The site on this helix-turn-helix transcriptional regulator from Bacteroidota posed a mixed chemical problem. Its helices and loops set aliphatic side chains beside lysines and glycine-exposed backbone, so a nanobody had to cover nonpolar surface while accommodating charges and hydrogen-bonding groups.

Target sequence: MPVMLSAVVEAKKEELGVTQKGLASILGIGAPKLSQILNGKRDPDVGFLKSLHQKLGIDGNFILEKV

Starting nanobody: QVQLQESGGGLVQAGGSLRLSCAASGGISNVFSMAWFRQAPGKAREFAAGINLDVGRTDYEDSVKGRFTISRDNAKNTMYLQMNSLKPEDTAVYYCAAFGNERGPGGTPVGLKVYWGKGTQVTVSS

Structure prediction before any mutation:
């Protein structure tokens, strides 16, 4: 069963003990942008996907399968 | 390794102000974000304020927005939290946190490394 980006990001929020605002702060993006990407209202750009891999350590193969 | 040292905590009356400092040393060039967390008695540790060092963006939880200001002095490698209009509900141990890239053999990203300070107590009396 494929794992959605939102599920992986949610797991990171719980691991770090942060709200969505807190995670957006760590990633350096606005909380509205993060929310829109996670609820499907906005497509993730390359910079966001790179941040998931480089800053949060999410597997690169997983990320590439979801673009 | 990044080491973090908080200071500036103490006892203050409601309505008062405190300024917390977090001095960072060690391998700080890998740190891309810093934050203040707080843990009130009987509660889980929670994010309060953050600063992204790549873009300079600051972010705050709603409960502190407008009252707390996070800032950084790059020359001193020190992050600050100015806390104004303090309330008894702000009573907590405040922790400095730093978020860095961890790389394995060959420079491959391994994940996020979080460094924590020891914490500093802030007590707000009514």
């Amino acid at each position: 069963m494929p794992v959605m980006l939102s599920a992986v990001v949610e797991a990171k929020k719980e691991e770090l003990g942060v709200t969505q605002k807190g995670l957006a702060s760590i990633l350096g993006i606005g909380a509205p942008k993060l929310s829109q990407i996670l609820n499907g209202k906005r497509d993730p750009d390359v910079g966001f996907l790179k941040s998931l891999h480089q800053k949060l350590g999410i597997d690169g193969n997983f990320i590439l399968e979801k673009v | 390794q990044v080491q973090l040292q908080e200071s500036g905590g103490g006892l203050v009356q409601a309505g008062g102000s405190l300024r917390l400092s977090c001095a960072a040393s060690g391998g700080i060039s890998n740190v891309f974000s810093m934050a203040w967390f707080r843990q009130a008695p009987g509660k889980a540790r929670e994010f309060a304020a953050g600063i992204n060092l790549d873009v300079g963006r600051t972010d705050y939880e709603d409960s502190v927005k407008g009252r707390f200001t996070i800032s950084r002095d790059n020359a001193k490698n020190t992050m600050y939290l100015q806390m104004n209009s303090l309330k008894p509900e702000d009573t907590a141990v405040y922790y400095c946190a730093a978020f860095g890239n961890e790389r394995g053999p060959g420079g491959t990203p391994v994940g996020l490394k979080v460094y924590w300070g020891k914490g500093t107590q802030v007590t707000v009396s009514s």

All structures and binding effects were computed rather than measured, and may be mistaken. Residues were numbered sequentially along each chain, without an antibody numbering scheme.

In the starting model, the nanobody's Phe32, Ser33 and Phe99 gathered around target Ile26, CDR2 lay along target residues 25 to 29, and CDR3 reached target Leu16, His53 and Leu56. Each mutant carried one change to the best nanobody so far, the incumbent, and was compared with it.

## Position 57 in CDR2

Changing arginine 57 to isoleucine reduced predicted binding. The arginine had rested against target Gly28 and Ile29 and hydrogen-bonded to the Ile29 backbone. The mutant could not be placed confidently, but a short, branched side chain plausibly lacked the reach and polarity suited to this loop.

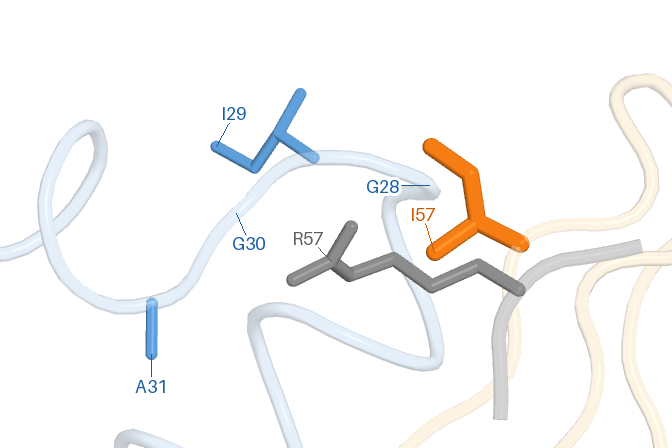
Arginine 57 to isoleucine near target Gly28 and Ile29, with the old side chain gray, the new one orange and target residues blue. Each close-up shows one of several predicted models, with close polar atoms joined by dashes; the text goes by what most predictions agree on, which may be fewer bonds.

## Position 101 in CDR3

Asparagine 101 to threonine was computed to be favorable. Asparagine had only grazed target Gln54 and Lys55, whereas threonine hydrogen-bonded to the Gln54 backbone, probably because its compact side chain positioned a polar group better. This mutant became the incumbent.

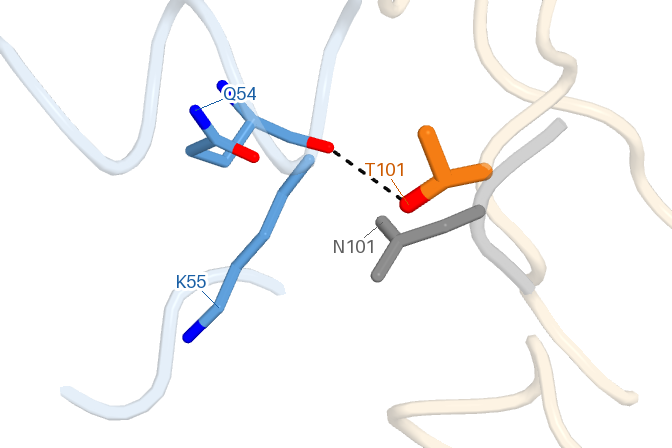
Asparagine 101 to threonine beside target Gln54 and Lys55.

## Position 110 in CDR3

Valine 110 to threonine left predicted binding essentially unchanged. These similarly shaped residues both skimmed target Gly57, and new contact between nanobody Phe47 and target Val18 brought no evident benefit. Valine stayed.

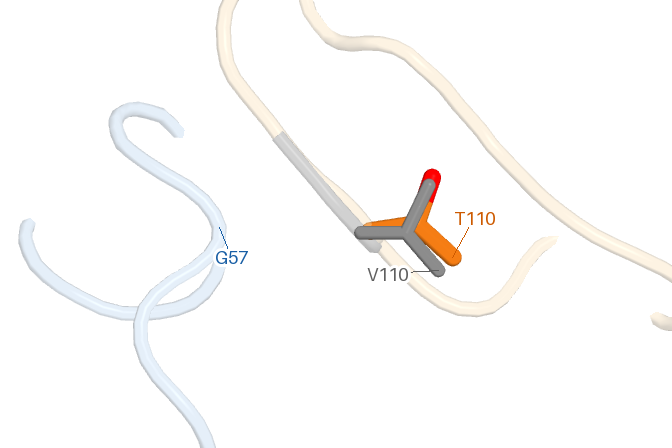
Valine 110 to threonine near target Gly57.

## Position 33 in CDR1

With serine 33 changed to aspartate, the modelled interaction got much weaker. Serine had sat against target Ile26, and the mutant had no reliable pose. Pressing a carboxylate against that hydrocarbon would likely cost hydration without compensation.

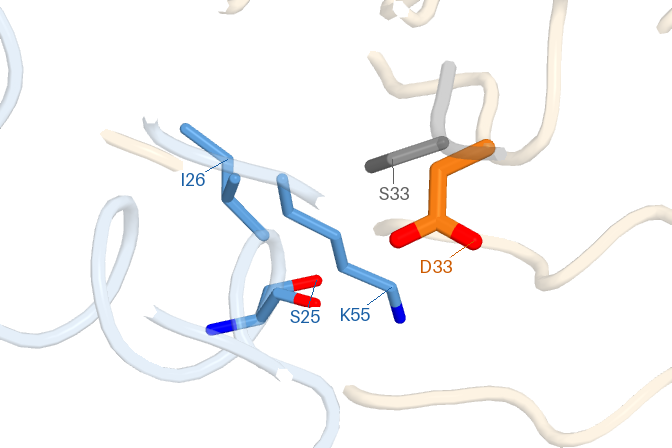
Serine 33 to aspartate near target Ser25, Ile26 and Lys55.

## Position 114 in CDR3

The valine 114 to glycine mutant scored above the incumbent and replaced it. Neither residue did more than brush target Leu16, but the framework engaged further: Arg45 hydrogen-bonded to the target Gly17 backbone, while Phe47 packed against target Lys21 and Glu61 formed a salt bridge with it. Meanwhile, nanobody Arg57 lost its backbone hydrogen bond and Asp59 left target Ser25. Removing the side chain may have let the nanobody settle differently.

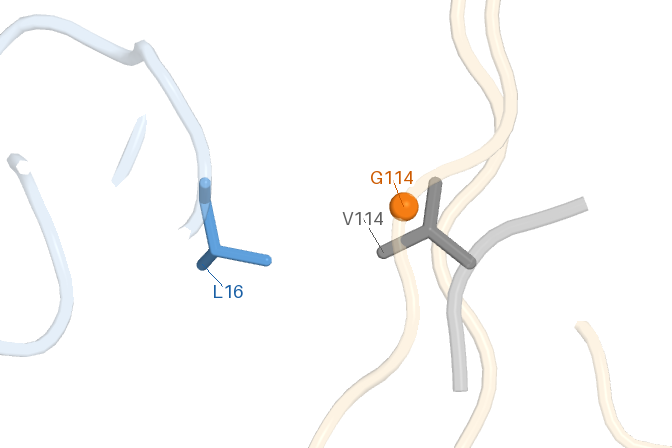
Valine 114 to glycine near target Leu16.

## Position 33 revisited

Predicted binding held steady when serine 33 was changed to proline, and serine was retained. Proline still packed against target Ile26. Among other rearrangements, nanobody Phe32 lost its packing while Asn52 gained a hydrogen bond to the target Ser25 backbone. The position apparently needed a small, uncharged residue more than a hydroxyl.

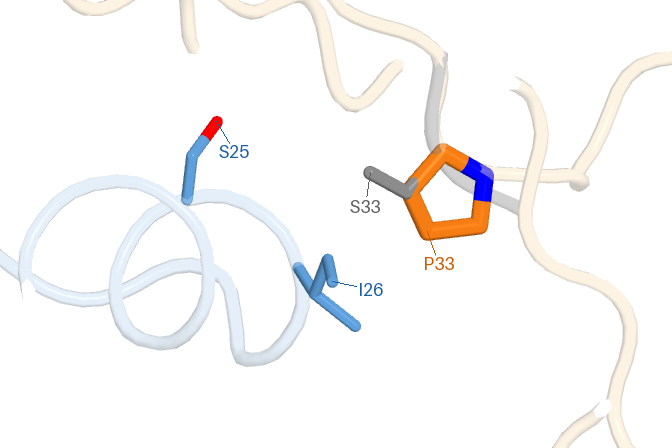
Serine 33 to proline beside target Ser25 and Ile26.

## Position 50 in CDR2

Glycine 50 to serine was computed to be strongly unfavorable. Both residues lay just within reach of target Ser25. Although nanobody Ser33 gained a backbone hydrogen bond to target Ile26, Arg45, Phe47 and Asn52 lost contacts with target Gly17, Lys21 and Gly28, respectively. Even a small side chain seemed to disturb the seating here.

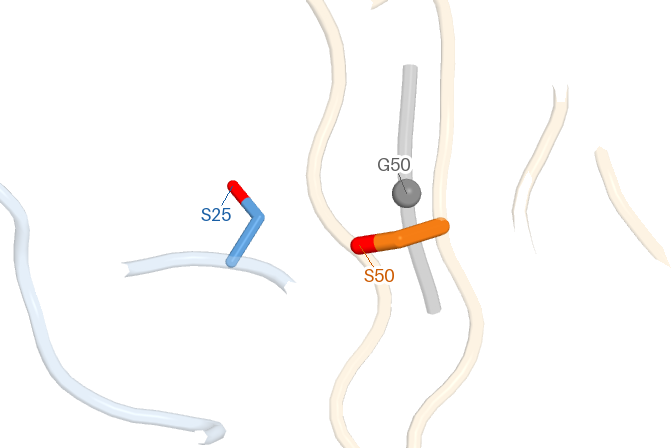
Glycine 50 to serine near target Ser25.

## Position 109 in CDR3

Proline 109 to threonine weakened the modelled interaction. The ring had packed against target His53 and Gln54, but threonine kept only a glancing contact with Gln54, and nanobody Thr101 lost its hydrogen bond. Proline probably both supplied surface and braced the loop.

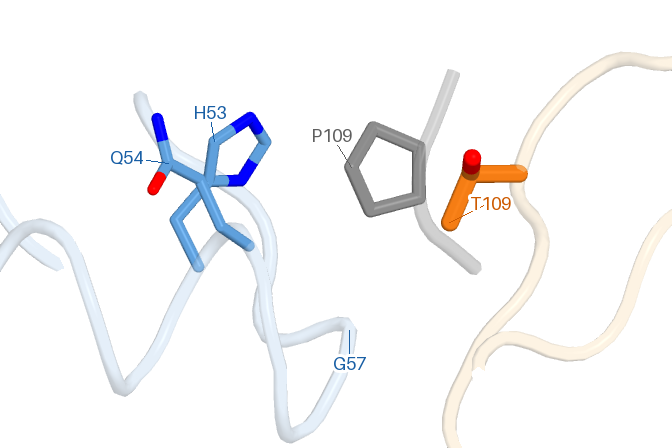
Proline 109 to threonine near target His53, Gln54 and Gly57.

## Position 101 revisited

Changing threonine 101 to isoleucine gave a mutant that scored below the incumbent. Packing against target Lys55 replaced the hydrogen bond to the Gln54 backbone, and nanobody Pro109 came away from His53 and Gln54. With asparagine also inferior, the position appeared to suit a short, branched side chain bearing a hydroxyl.

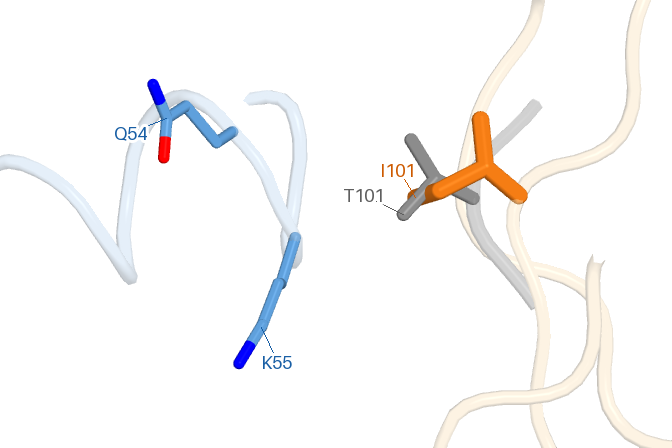
Threonine 101 to isoleucine beside target Gln54 and Lys55.

## Position 52 in CDR2

Predicted binding fell sharply when asparagine 52 was changed to aspartate. Asparagine had hydrogen-bonded to the target Ile26 backbone and lain against Gly28; the mutant's placement was uncertain. Aspartate has a similar shape but cannot donate a side-chain hydrogen bond, so it may have confronted a backbone carbonyl with negative charge.

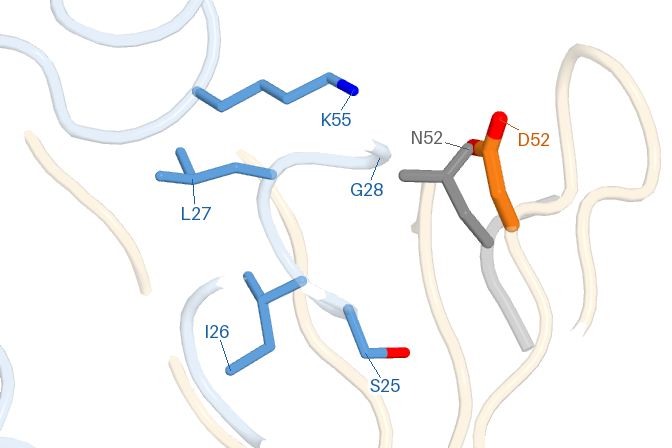
Asparagine 52 to aspartate near target Ser25, Ile26 and Gly28.

## Position 112 in CDR3

Leucine 112 to isoleucine improved predicted binding and was carried forward. Both isomers packed against target Leu16 and Leu56, while nanobody Asn52 gained a hydrogen bond to the target Ser25 backbone. Branching nearer the main chain may have fitted these leucines better, although the contacts did not establish this.

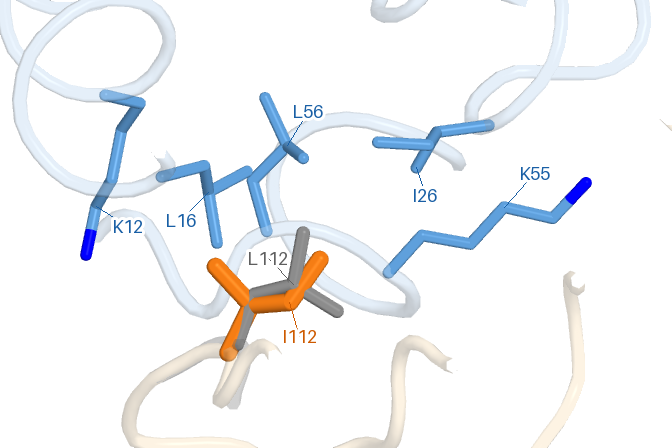
Leucine 112 to isoleucine near target Leu16 and Leu56.

## Position 103 in CDR3

The arginine 103 to tyrosine mutant scored far below the incumbent. Neither residue touched the target consistently, so direct contacts offered no explanation. Nanobody Ile112 gained target Lys55, but Pro109 lost His53 and Asn52 lost its bond to Ser25, hinting at an altered loop conformation.

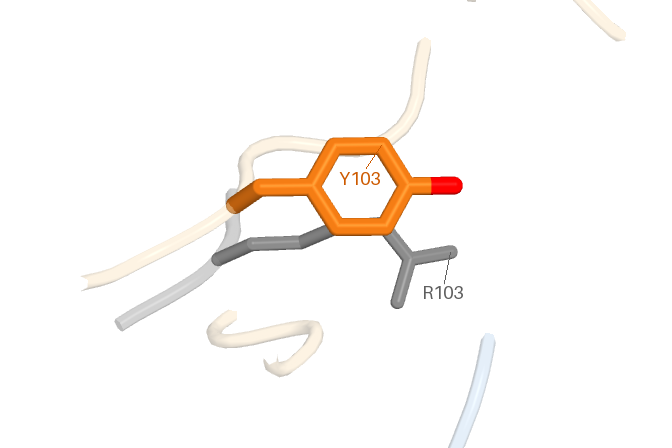
Arginine 103 to tyrosine, with no target residue close enough to be drawn.

## Position 110 revisited

Valine 110 to threonine, repeated in the current incumbent, was again computed to be neutral and was not kept. Contact with target Gly57 remained marginal, with no apparent role for the hydroxyl.

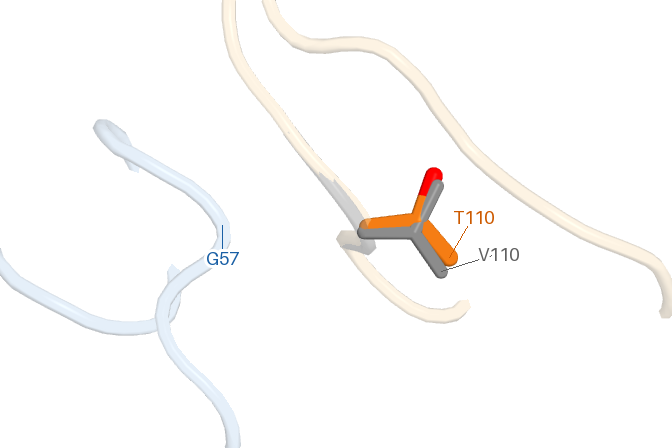
Valine 110 to threonine beside target Gly57.

## Isoleucine at position 110

The modelled interaction was about as strong after changing valine 110 to isoleucine. The larger residue still only grazed target Gly57, suggesting a tolerant position at the rim. Valine remained.

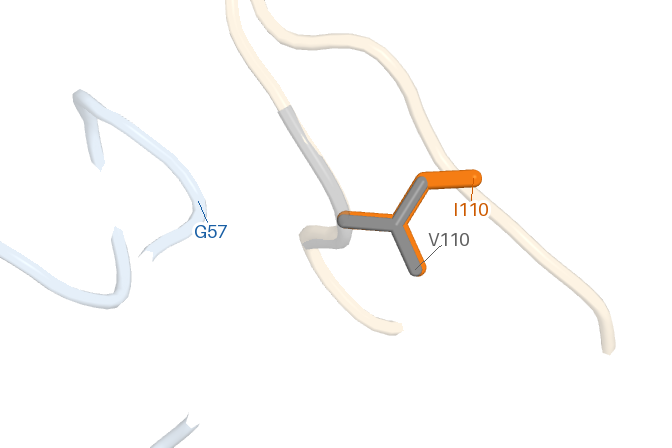
Valine 110 to isoleucine near target Gly57.

## Position 112 revisited

Isoleucine 112 to methionine greatly reduced predicted binding. Methionine retained target Leu16 and Leu56 and also reached Ile26 and Lys55. Elsewhere, nanobody Asp59 regained target Ser25 while Asn52 lost its bond to that residue. Wider contact did not mean a better fit, perhaps because the longer, flexible chain crowded the site.

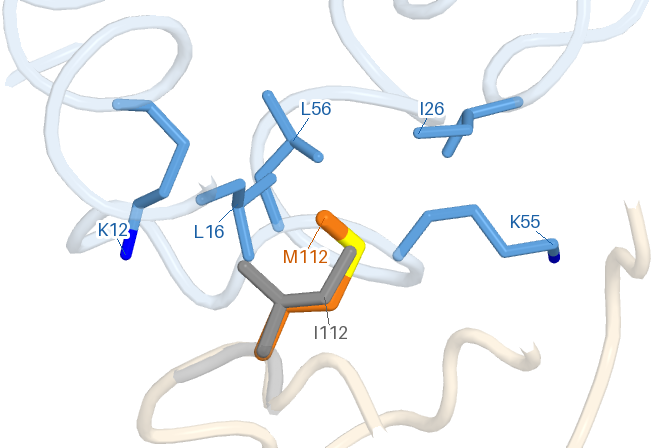
Isoleucine 112 to methionine among target Leu16, Ile26, Lys55 and Leu56.

## Position 111 in CDR3

With glycine 111 changed to proline, the modelled interaction became far weaker. Glycine had lightly touched target Lys12, Lys55, Leu56 and Gly57, whereas proline made no lasting contact. Nanobody Pro109 lost its packing, and Asp62 lost its salt bridge to target Lys21, although Glu61 now packed against that lysine. Proline's restricted backbone probably distorted the loop.

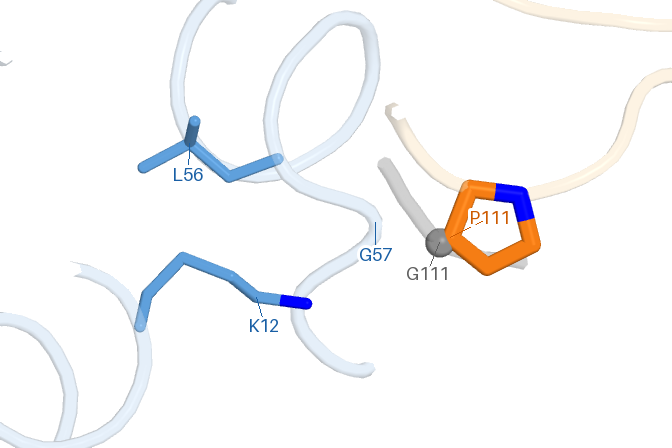
Glycine 111 to proline near target Lys12, Leu56 and Gly57.

## Position 54 in CDR2

Aspartate 54 to glycine was computed to be highly unfavorable. The aspartate, salt-bridged to target Lys55 in the starting design, only grazed it in the incumbent, and glycine had no stable contact. Despite some new packing elsewhere, nanobody Ser33 left target Ile26 and Asn52 lost its backbone hydrogen bonds. The aspartate may therefore have helped organize CDR2.

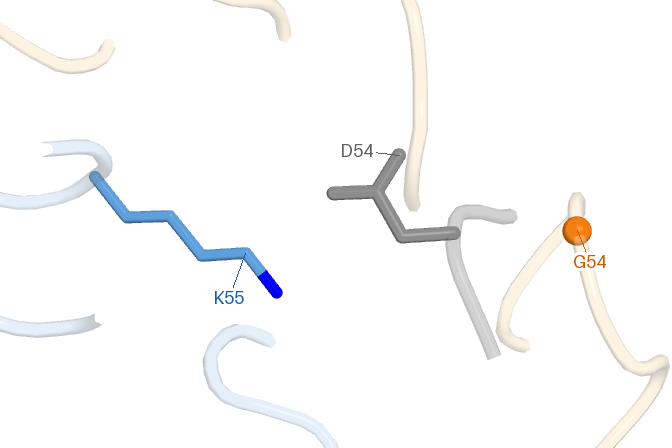
Aspartate 54 to glycine near target Lys55.

## Position 54 revisited

The aspartate 54 to threonine mutant scored far below the incumbent. Threonine also lacked a persistent target contact. Nanobody Asn52 lost its bond to target Ser25 and Pro109 lost His53, though Ile112 gained Lys55. Since a polar side chain was insufficient, the carboxylate itself seemed important, for loop structure or attraction to Lys55.

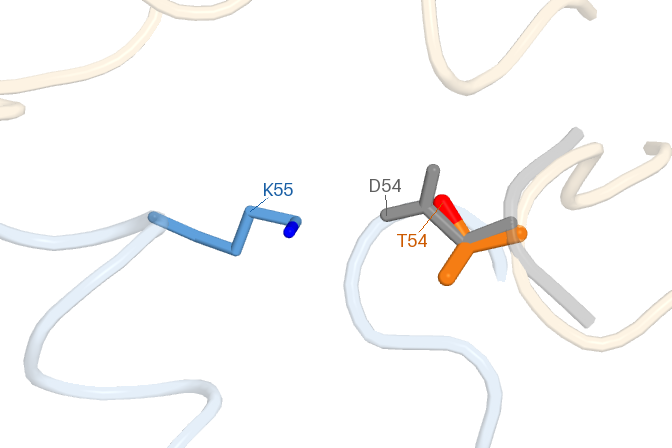
Aspartate 54 to threonine near target Lys55.

## Position 52 revisited

Changing asparagine 52 to glycine caused a large drop in predicted binding. This removed the side chain from a residue that had hydrogen-bonded to the backbone of target Ser25 and Ile26 and packed against Gly28. No dependable pose emerged, but together with the aspartate mutant the result suggested a need for the neutral amide.

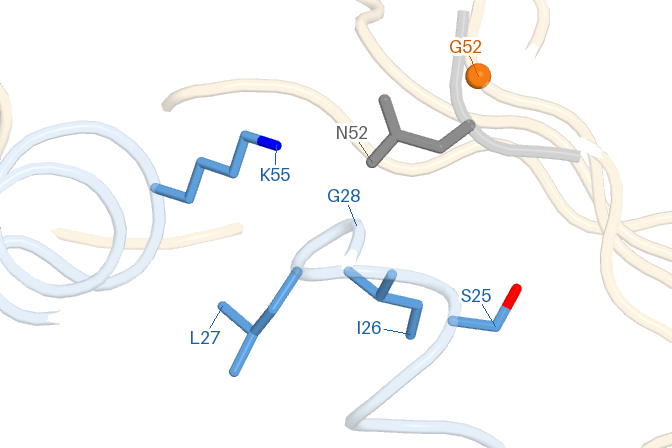
Asparagine 52 to glycine near target Ser25, Ile26 and Gly28.

## What the predictions favored

The best design combined asparagine 101 to threonine, valine 114 to glycine and leucine 112 to isoleucine. It scored far above the start, and its interface was modelled with confidence.

Final nanobody: QVQLQESGGGLVQAGGSLRLSCAASGGISNVFSMAWFRQAPGKAREFAAGINLDVGRTDYEDSVKGRFTISRDNAKNTMYLQMNSLKPEDTAVYYCAAFGTERGPGGTPVGIKGYWGKGTQVTVSS

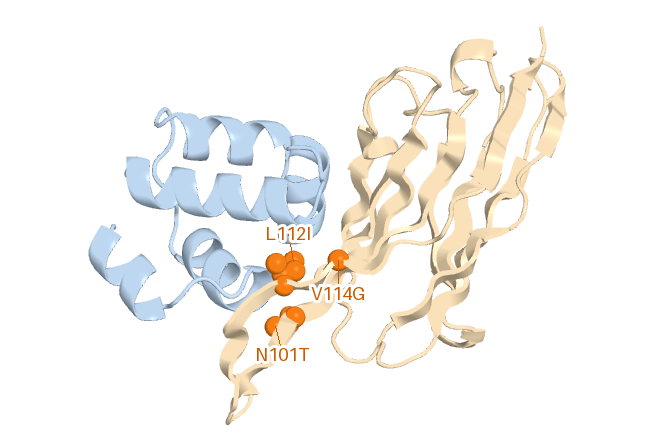
The final complex, with the target pale blue, the nanobody pale orange and side chains differing from the start as orange spheres.

The predictions favored close-fitting cover for the target's aliphatic surface. Nanobody Ile112 met target Leu16 and Leu56, while Phe32, Ser33 and Phe99 surrounded Ile26. Methionine at 112 and aspartate at 33 were strongly disfavored. In the framework, whose positions were not varied, Phe37 and Trp116 covered target Val18, Phe47 lay against the helix from Lys21 to Ser25, Glu61 and Asp62 paired with Lys21, and Arg45 bonded to the Gly17 backbone.

Along target residues 25 to 29, the models preferred a neutral amide at nanobody position 52 and a long arginine at 57. Near target His53 to Lys55, they preferred Pro109, Asp54 and Thr101, although the threonine's hydrogen bond was not among the final model's steady contacts.

Residues with little direct contact also mattered. The predictions favored glycine at nanobody positions 50, 111 and 114 and arginine at 103, while 110 accepted every branched residue tried. They argued against adding charge beside target Ile26, stiffening CDR3 at 111, or lengthening a side chain merely to touch more of the target.